The target is the N-acyltransferase YncA from Clostridia, possibly just one domain of it. The site is a surface of helix and neighbouring loops, and the binder is a 78-residue minibinder.

Target sequence: MNIVFEKLGTEHQKSVMEIFNYYITTSTAAFPPAPLPEQFYSMLIKRSEGLCAYGIVDTETKQTIGFCTLSPFHPFSTFQTTVDVSYFIAADYTAKGIGAKCLALLEKEGKDLGVQHLLAEISSENEASIQFHKKNGFVQVGELKNIGEKLGRKFGVVLMQKNI

Starting binder: GEEEEITEEDLDELVQELLELLEEVKKKGSRRAYRRFKRKMRRFVRRVSRNNNEELREKVENMLYYMFGYIYRLFRAR

In silico complex, binder last:
Amino acid sequence: MNIVFEKLGTEHQKSVMEIFNYYITTSTAAFPPAPLPEQFYSMLIKRSEGLCAYGIVDTETKQTIGFCTLSPFHPFSTFQTTVDVSYFIAADYTAKGIGAKCLALLEKEGKDLGVQHLLAEISSENEASIQFHKKNGFVQVGELKNIGEKLGRKFGVVLMQKNI
Amino acid sequence: GEEEEITEEDLDELVQELLELLEEVKKKGSRRAYRRFKRKMRRFVRRVSRNNNEELREKVENMLYYMFGYIYRLFRAR
Repeated sequence: MNIVFEKLGTEHQKSVMEIFNYYITTSTAAFPPAPLPEQFYSMLIKRSEGLCAYGIVDTETKQTIGFCTLSPFHPFSTFQTTVDVSYFIAADYTAKGIGAKCLALLEKEGKDLGVQHLLAEISSENEASIQFHKKNGFVQVGELKNIGEKLGRKFGVVLMQKNI
Repeated sequence: GEEEEITEEDLDELVQELLELLEEVKKKGSRRAYRRFKRKMRRFVRRVSRNNNEELREKVENMLYYMFGYIYRLFRAR
């Protein structure tokens, strides 16, 4: 499978929001409690302004099959070298090494922009993501147990950090 | 009537206004911008609550809740 990364633009909006809403409605991997309208896409772009936001495109089908972003840990400049990583890959395209490619891209983009710390906030139910981040140099720095609730159940948030 | 209709253009305008207020909050720490944001949200929530489309109501309310939480976080740290 061959993919390319494209800066998020208007052409990716529908696919990105469909992927995000899929995870919103079916899992705790995305934290919003209910589906979002397509116009929420502007907020995703805005949060990553000055950093990066990419669509993941299958080169054979031209389909957007995922997205990945860096966003500030906090808007105050006190934390300007610390960013959150986020990647969502369409369910049919997971477990194909795409996440590692996303992380490599985000690390390079972050380093070029002066980022020194990557944070991941991961649902305690998302063991695959926890293991993926461990394999890629993140260290678990804590867990906020049972602080989330959606889909009729409680879940925790695992906090992981990678210094770059 | 039409005053209950919520269009894609209405949503685009709301999002743009909220993003502009976010910039004021980030750059100036503007309590006035935060109050304007809350007022616009309340008016829009009221308009949304009158809409007969339940799916649209849920989506819009969820988005407004998310955006309010993000902006509120800025003021909590102050």

On the target, the site comprises helical Q39, F40, S42, M43, K46 and R47, and loop residues P33, A34, P35, L36, P37, E49, P75 and F76. All structures and binding effects here are computed predictions, not measurements. Mutations are always in the binder, and each variant is compared with the parent, the best design so far.

## Variant 1

Q: What do E8Q in helix 1 and K59W in helix 3 do to the starting design?

A: The variant ranks lower. One mutation removes an acidic charge and the other replaces lysine with a bulky aromatic ring. Neither design has a reliably modelled binding position, so contacts cannot explain the difference. The start remains the parent.

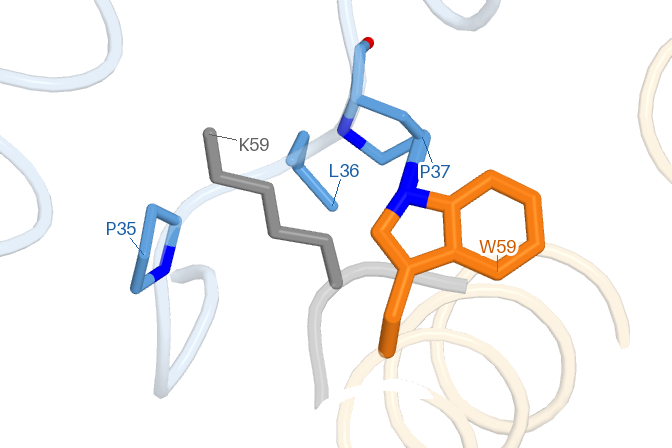
K59W beside target P35, L36 and P37, with the old side chain gray, the new one orange and target residues blue. Dashes in these pictures mark polar contacts in a single prediction; the text follows the consensus of the predictions, so the two can differ.

## Variant 2

Q: How do E58R and N62V, both in helix 3, fare?

A: They are predicted to stabilize the complex, and both carry forward. The binder, previously hard to place, now has a defined position, with R58 against target A34 and V62 against target P33 and L36. Valine and the hydrocarbon stem of arginine plausibly suit this nonpolar loop, though their contributions cannot be separated.

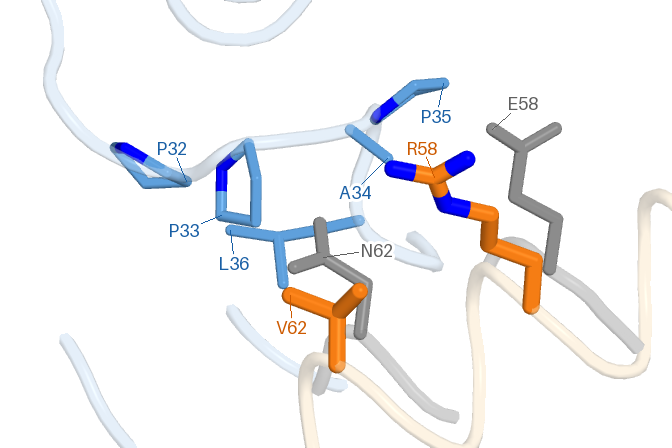
N62V and E58R along the target stretch from P32 to L36.

## Variant 3

Q: What follows from E8T in helix 1 and R58M in helix 3?

A: The result is inferior by the score, and the parent stays. Binder E8 hydrogen-bonds to target Q39 in the parent, while R58 rests on target A34. The variant's placement is uncertain. Threonine may be too short to reach Q39, or methionine may be a poor substitute at the loop.

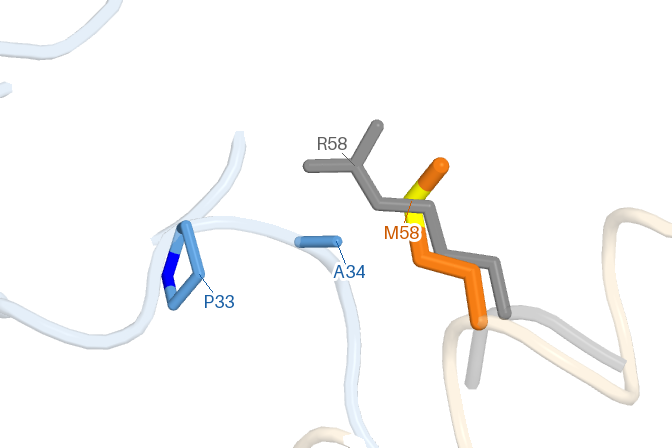
R58M near target P33 and A34.

## Variant 4

Q: Where do L19R and K26Q, both in helix 1, leave the design?

A: It ranks lower, so neither is kept. In the parent, L19 lies against target S42 and K46, and K26 forms a salt bridge with target E49. The variant cannot be placed reliably. Arginine would bring positive charge near K46, and neutral glutamine cannot form the salt bridge; either could contribute.

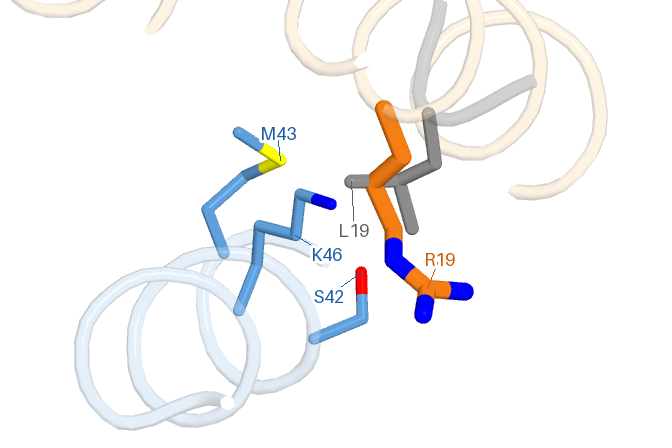
L19R beside target S42, M43 and K46.

## Variant 5

Q: What happens with L19F in helix 1 and V62P in helix 3?

A: The pair is predicted to destabilize the complex greatly and is dropped. The parent's L19 meets target S42 and K46, and its V62 meets target P33 and L36, but the variant has no dependable binding position. Proline lacks the backbone hydrogen-bond donor a helix needs and may distort helix 3. The larger ring at 19 could also matter.

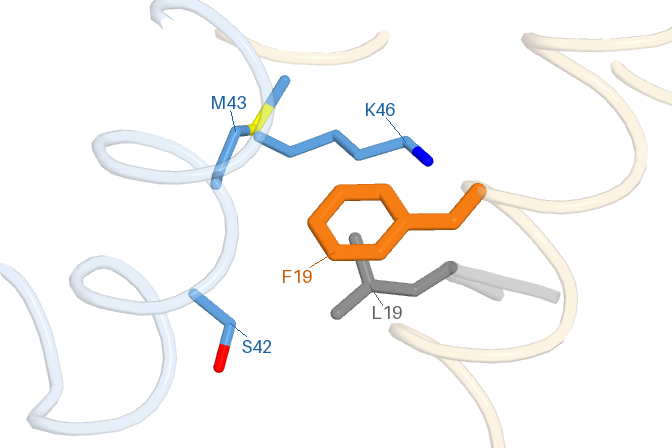
L19F with target S42, M43 and K46.

## Variant 6

Q: How does the binder respond to L11W in helix 1 and Y70Q in helix 3?

A: It ranks far lower, leaving the parent in place. Binder L11 normally sits against target Q39, and Y70 against target M43 and R47; after mutation the arrangement is uncertain. Tryptophan may crowd Q39, while glutamine gives up a broad ring suited to methionine and the stem of arginine.

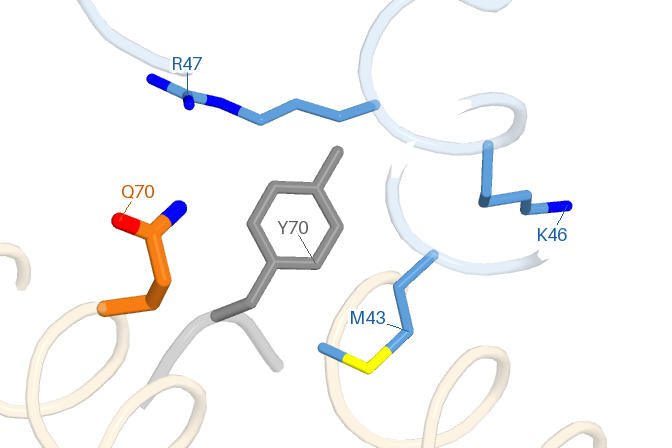
Y70Q near target M43, K46 and R47.

## Variant 7

Q: What is the effect of D12Q and E23A in helix 1?

A: By the score, this variant is far inferior and is discarded. The parent's D12 hydrogen-bonds to target Q39. Its E23 forms a salt bridge with target K46 but also lies near the like-charged target E49. No clear binding position emerges for the variant. Alanine removes that repulsion but offers K46 no polar partner, and glutamine may not reproduce the aspartate's bond.

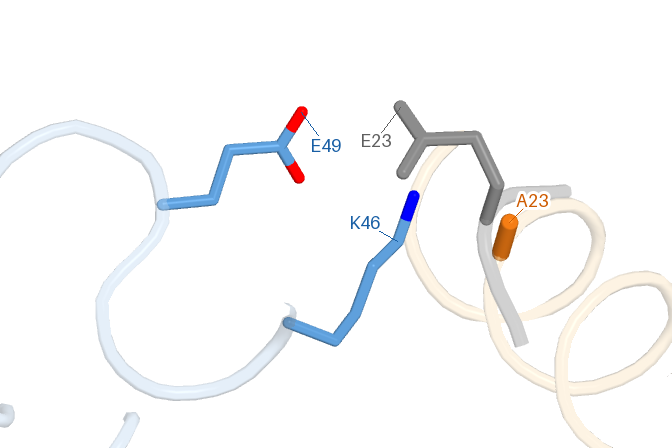
E23A beside target K46 and E49.

## Variant 8

Q: How do V15K in helix 1 and M63I in helix 3 compare with the parent?

A: They rank far lower and are not retained. In the parent, V15 touches target Q39, and M63 nestles against target P37, Q39 and F40. The variant's placement is unreliable. A long, charged lysine may fit poorly where valine sits, and branched isoleucine may not follow the surface as flexible methionine does.

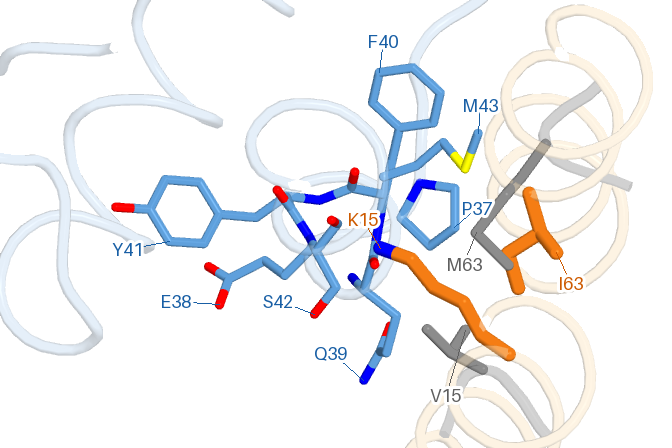
M63I and V15K, laid onto the parent's pose, with target P37 through M43.

## Variant 9

Q: What comes of E23N in helix 1 and K59S in helix 3?

A: These are predicted to stabilize the complex greatly, giving a new parent. Binder N23 replaces the salt bridge to target K46 with a hydrogen bond and removes the negative charge near target E49. Where K59 lay across target P35, L36 and P37, S59 hydrogen-bonds to the P35 backbone and still touches P37. Small polar groups appear to suit both places, though neither mutation is tested alone.

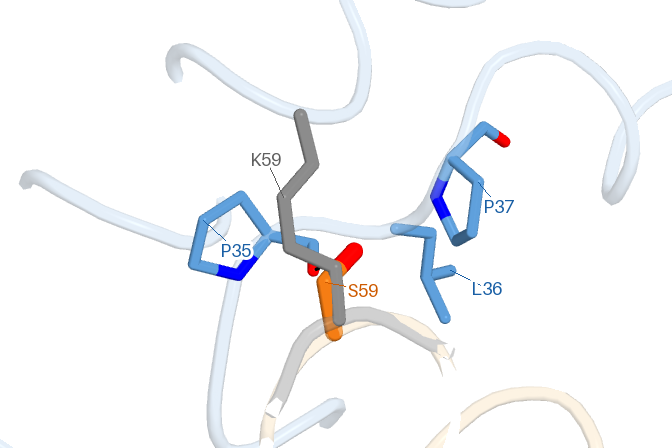
K59S beside target P35, L36 and P37.

## Variant 10

Q: What do E8R and V15P in helix 1 bring?

A: The variant is far inferior by the score, and both are set aside. The parent engages target Q39 through a hydrogen bond from E8 and close contact from V15, whereas the variant cannot be positioned with confidence. Proline may kink the helix, and arginine reverses the charge of a Q39 partner.

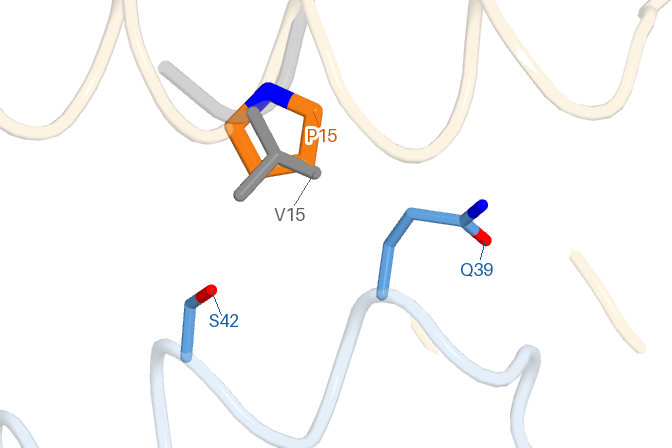
V15P, laid onto the parent's pose, near target Q39 and S42.

## Variant 11

Q: How does helix 1 take L11I together with L19F?

A: The design ranks far lower, so the parent stands. Binder I11 touches target Q39 as leucine does. F19 extends the contact at 19 from target K46 to S42 and M43 as well, but binder S59 loses its contact with target P37. The ring may shift the binder, or isoleucine may suit the helix less well. Touching more of the target does not guarantee a better prediction.

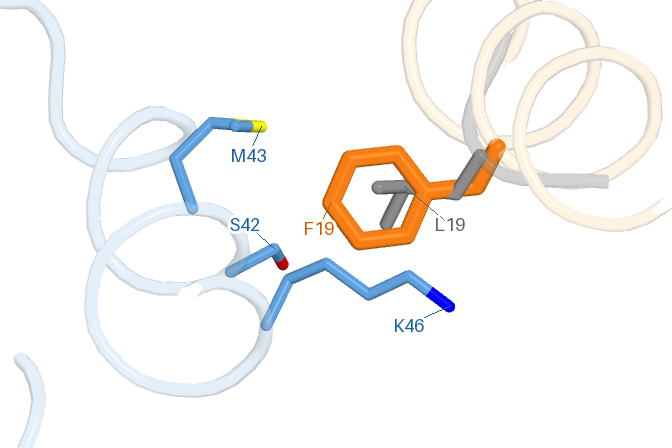
L19F against target S42, M43 and K46.

## Variant 12

Q: What results from L22I in helix 1 and L74R in helix 3?

A: This variant is superior by the score and becomes the parent. Binder L22 sits firmly against target M43 and K46, while I22 only grazes them. Conversely, L74 only brushes target P75, while R74 settles against it. Arginine's longer reach may account for the gain, but the mutations are not separated.

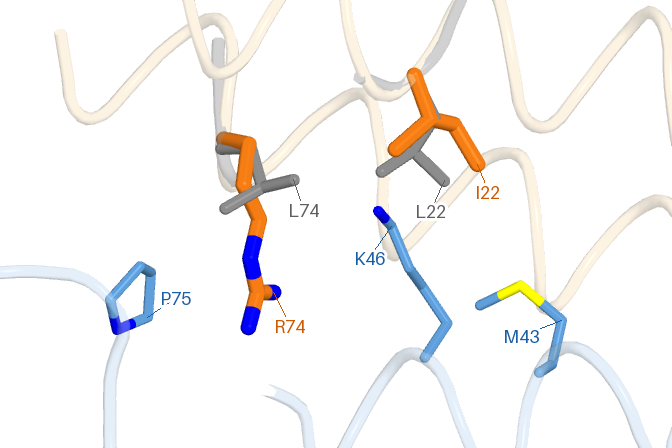
L22I and L74R with target M43, K46 and P75.

## Variant 13

Q: What about L11I and L14I, both in helix 1?

A: They are predicted to destabilize the complex greatly and are not carried forward. Position 11 still touches target Q39, and position 14 has no persistent target contact before or after, so contacts do not explain the drop. Isoleucine branches close to the backbone and may disturb the helix here, although the parent accommodates it at 22.

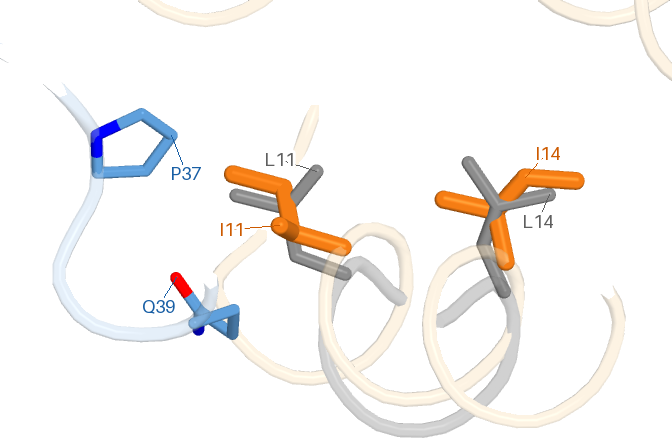
L11I and L14I near target P37 and Q39.

## Variant 14

Q: How do V62P and M67P in helix 3 turn out?

A: The variant ranks far lower, and the parent is unchanged. Binder V62 covers target P33 and L36, and M67 meets target M43, but with the prolines the binding position becomes uncertain. They probably disrupt the helix that presents these nonpolar side chains.

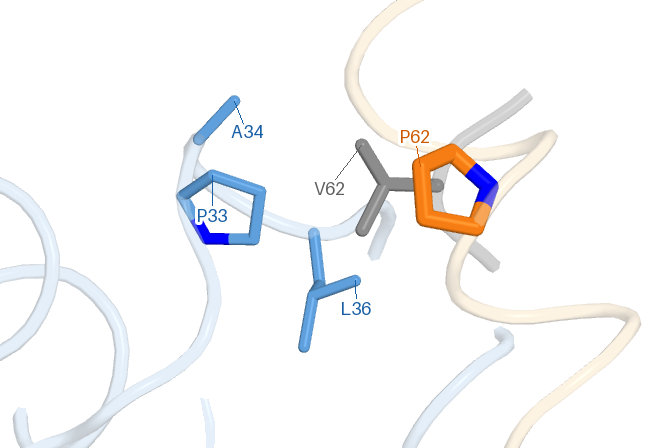
V62P, laid onto the parent's pose, beside target P33, A34 and L36.

## Variant 15

Q: What changes with E8D in helix 1 and R76G in helix 3?

A: The design is inferior by the score, and neither mutation is kept. Binder E8 hydrogen-bonds to target Q39, which the shorter D8 only skims, suggesting that reach matters as well as charge. R76 makes glancing contact with target F76, whereas G76 has no lasting contact and may loosen the helix end.

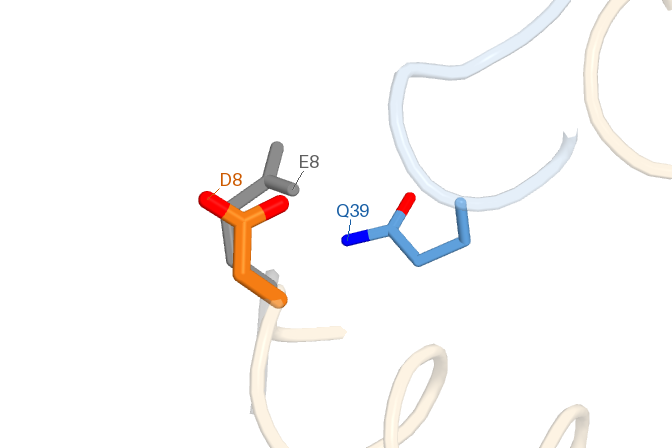
E8D beside target Q39.

## The final design

The best design is variant 12, carrying L22I, E23N, E58R, K59S, N62V and L74R. It ranks far higher than the start, and its interface is predicted with confidence.

Final sequence: GEEEEITEEDLDELVQELLELINEVKKKGSRRAYRRFKRKMRRFVRRVSRNNNEELRRSVEVMLYYMFGYIYRRFRAR

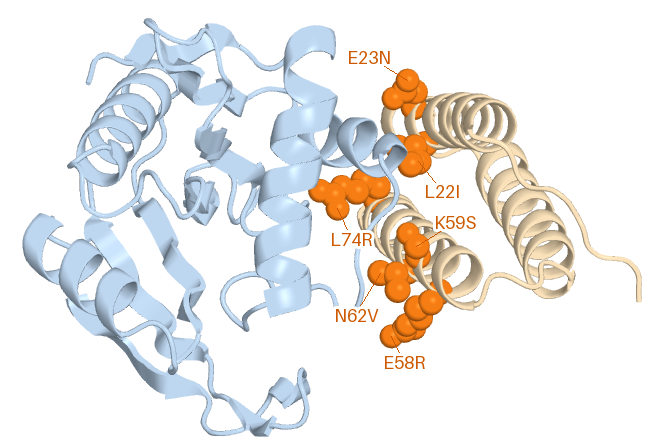
The whole final complex, with the target pale blue, the binder pale orange and side chains that differ from the start as orange spheres.

## What the target wants

Mutations come in pairs, so preferences at single positions are inferences. Along binder helix 1, the predictions favor surrounding target Q39 with hydrogen-bonding E8 and D12 and nonpolar L11 and V15. Further along, they favor L19 and neutral, polar N23 at target K46, and positive K26 at target E49, despite its closeness to K46.

Along helix 3, they favor long R58, small polar S59 and compact V62 against the target's P33 to P37 loop. Flexible M63 and M67 and aromatic Y66 and Y70 cover the surface around target F40 and M43, with Y66, which is never varied, also hydrogen-bonding to target R47. Binder R74 and A77 meet target P75, and A77 also touches target F76.

The predictions disfavor variants with proline inside these helices, larger side chains at 11, 15 or 19, isoleucine at 11, or replacements for the acidic partners of Q39.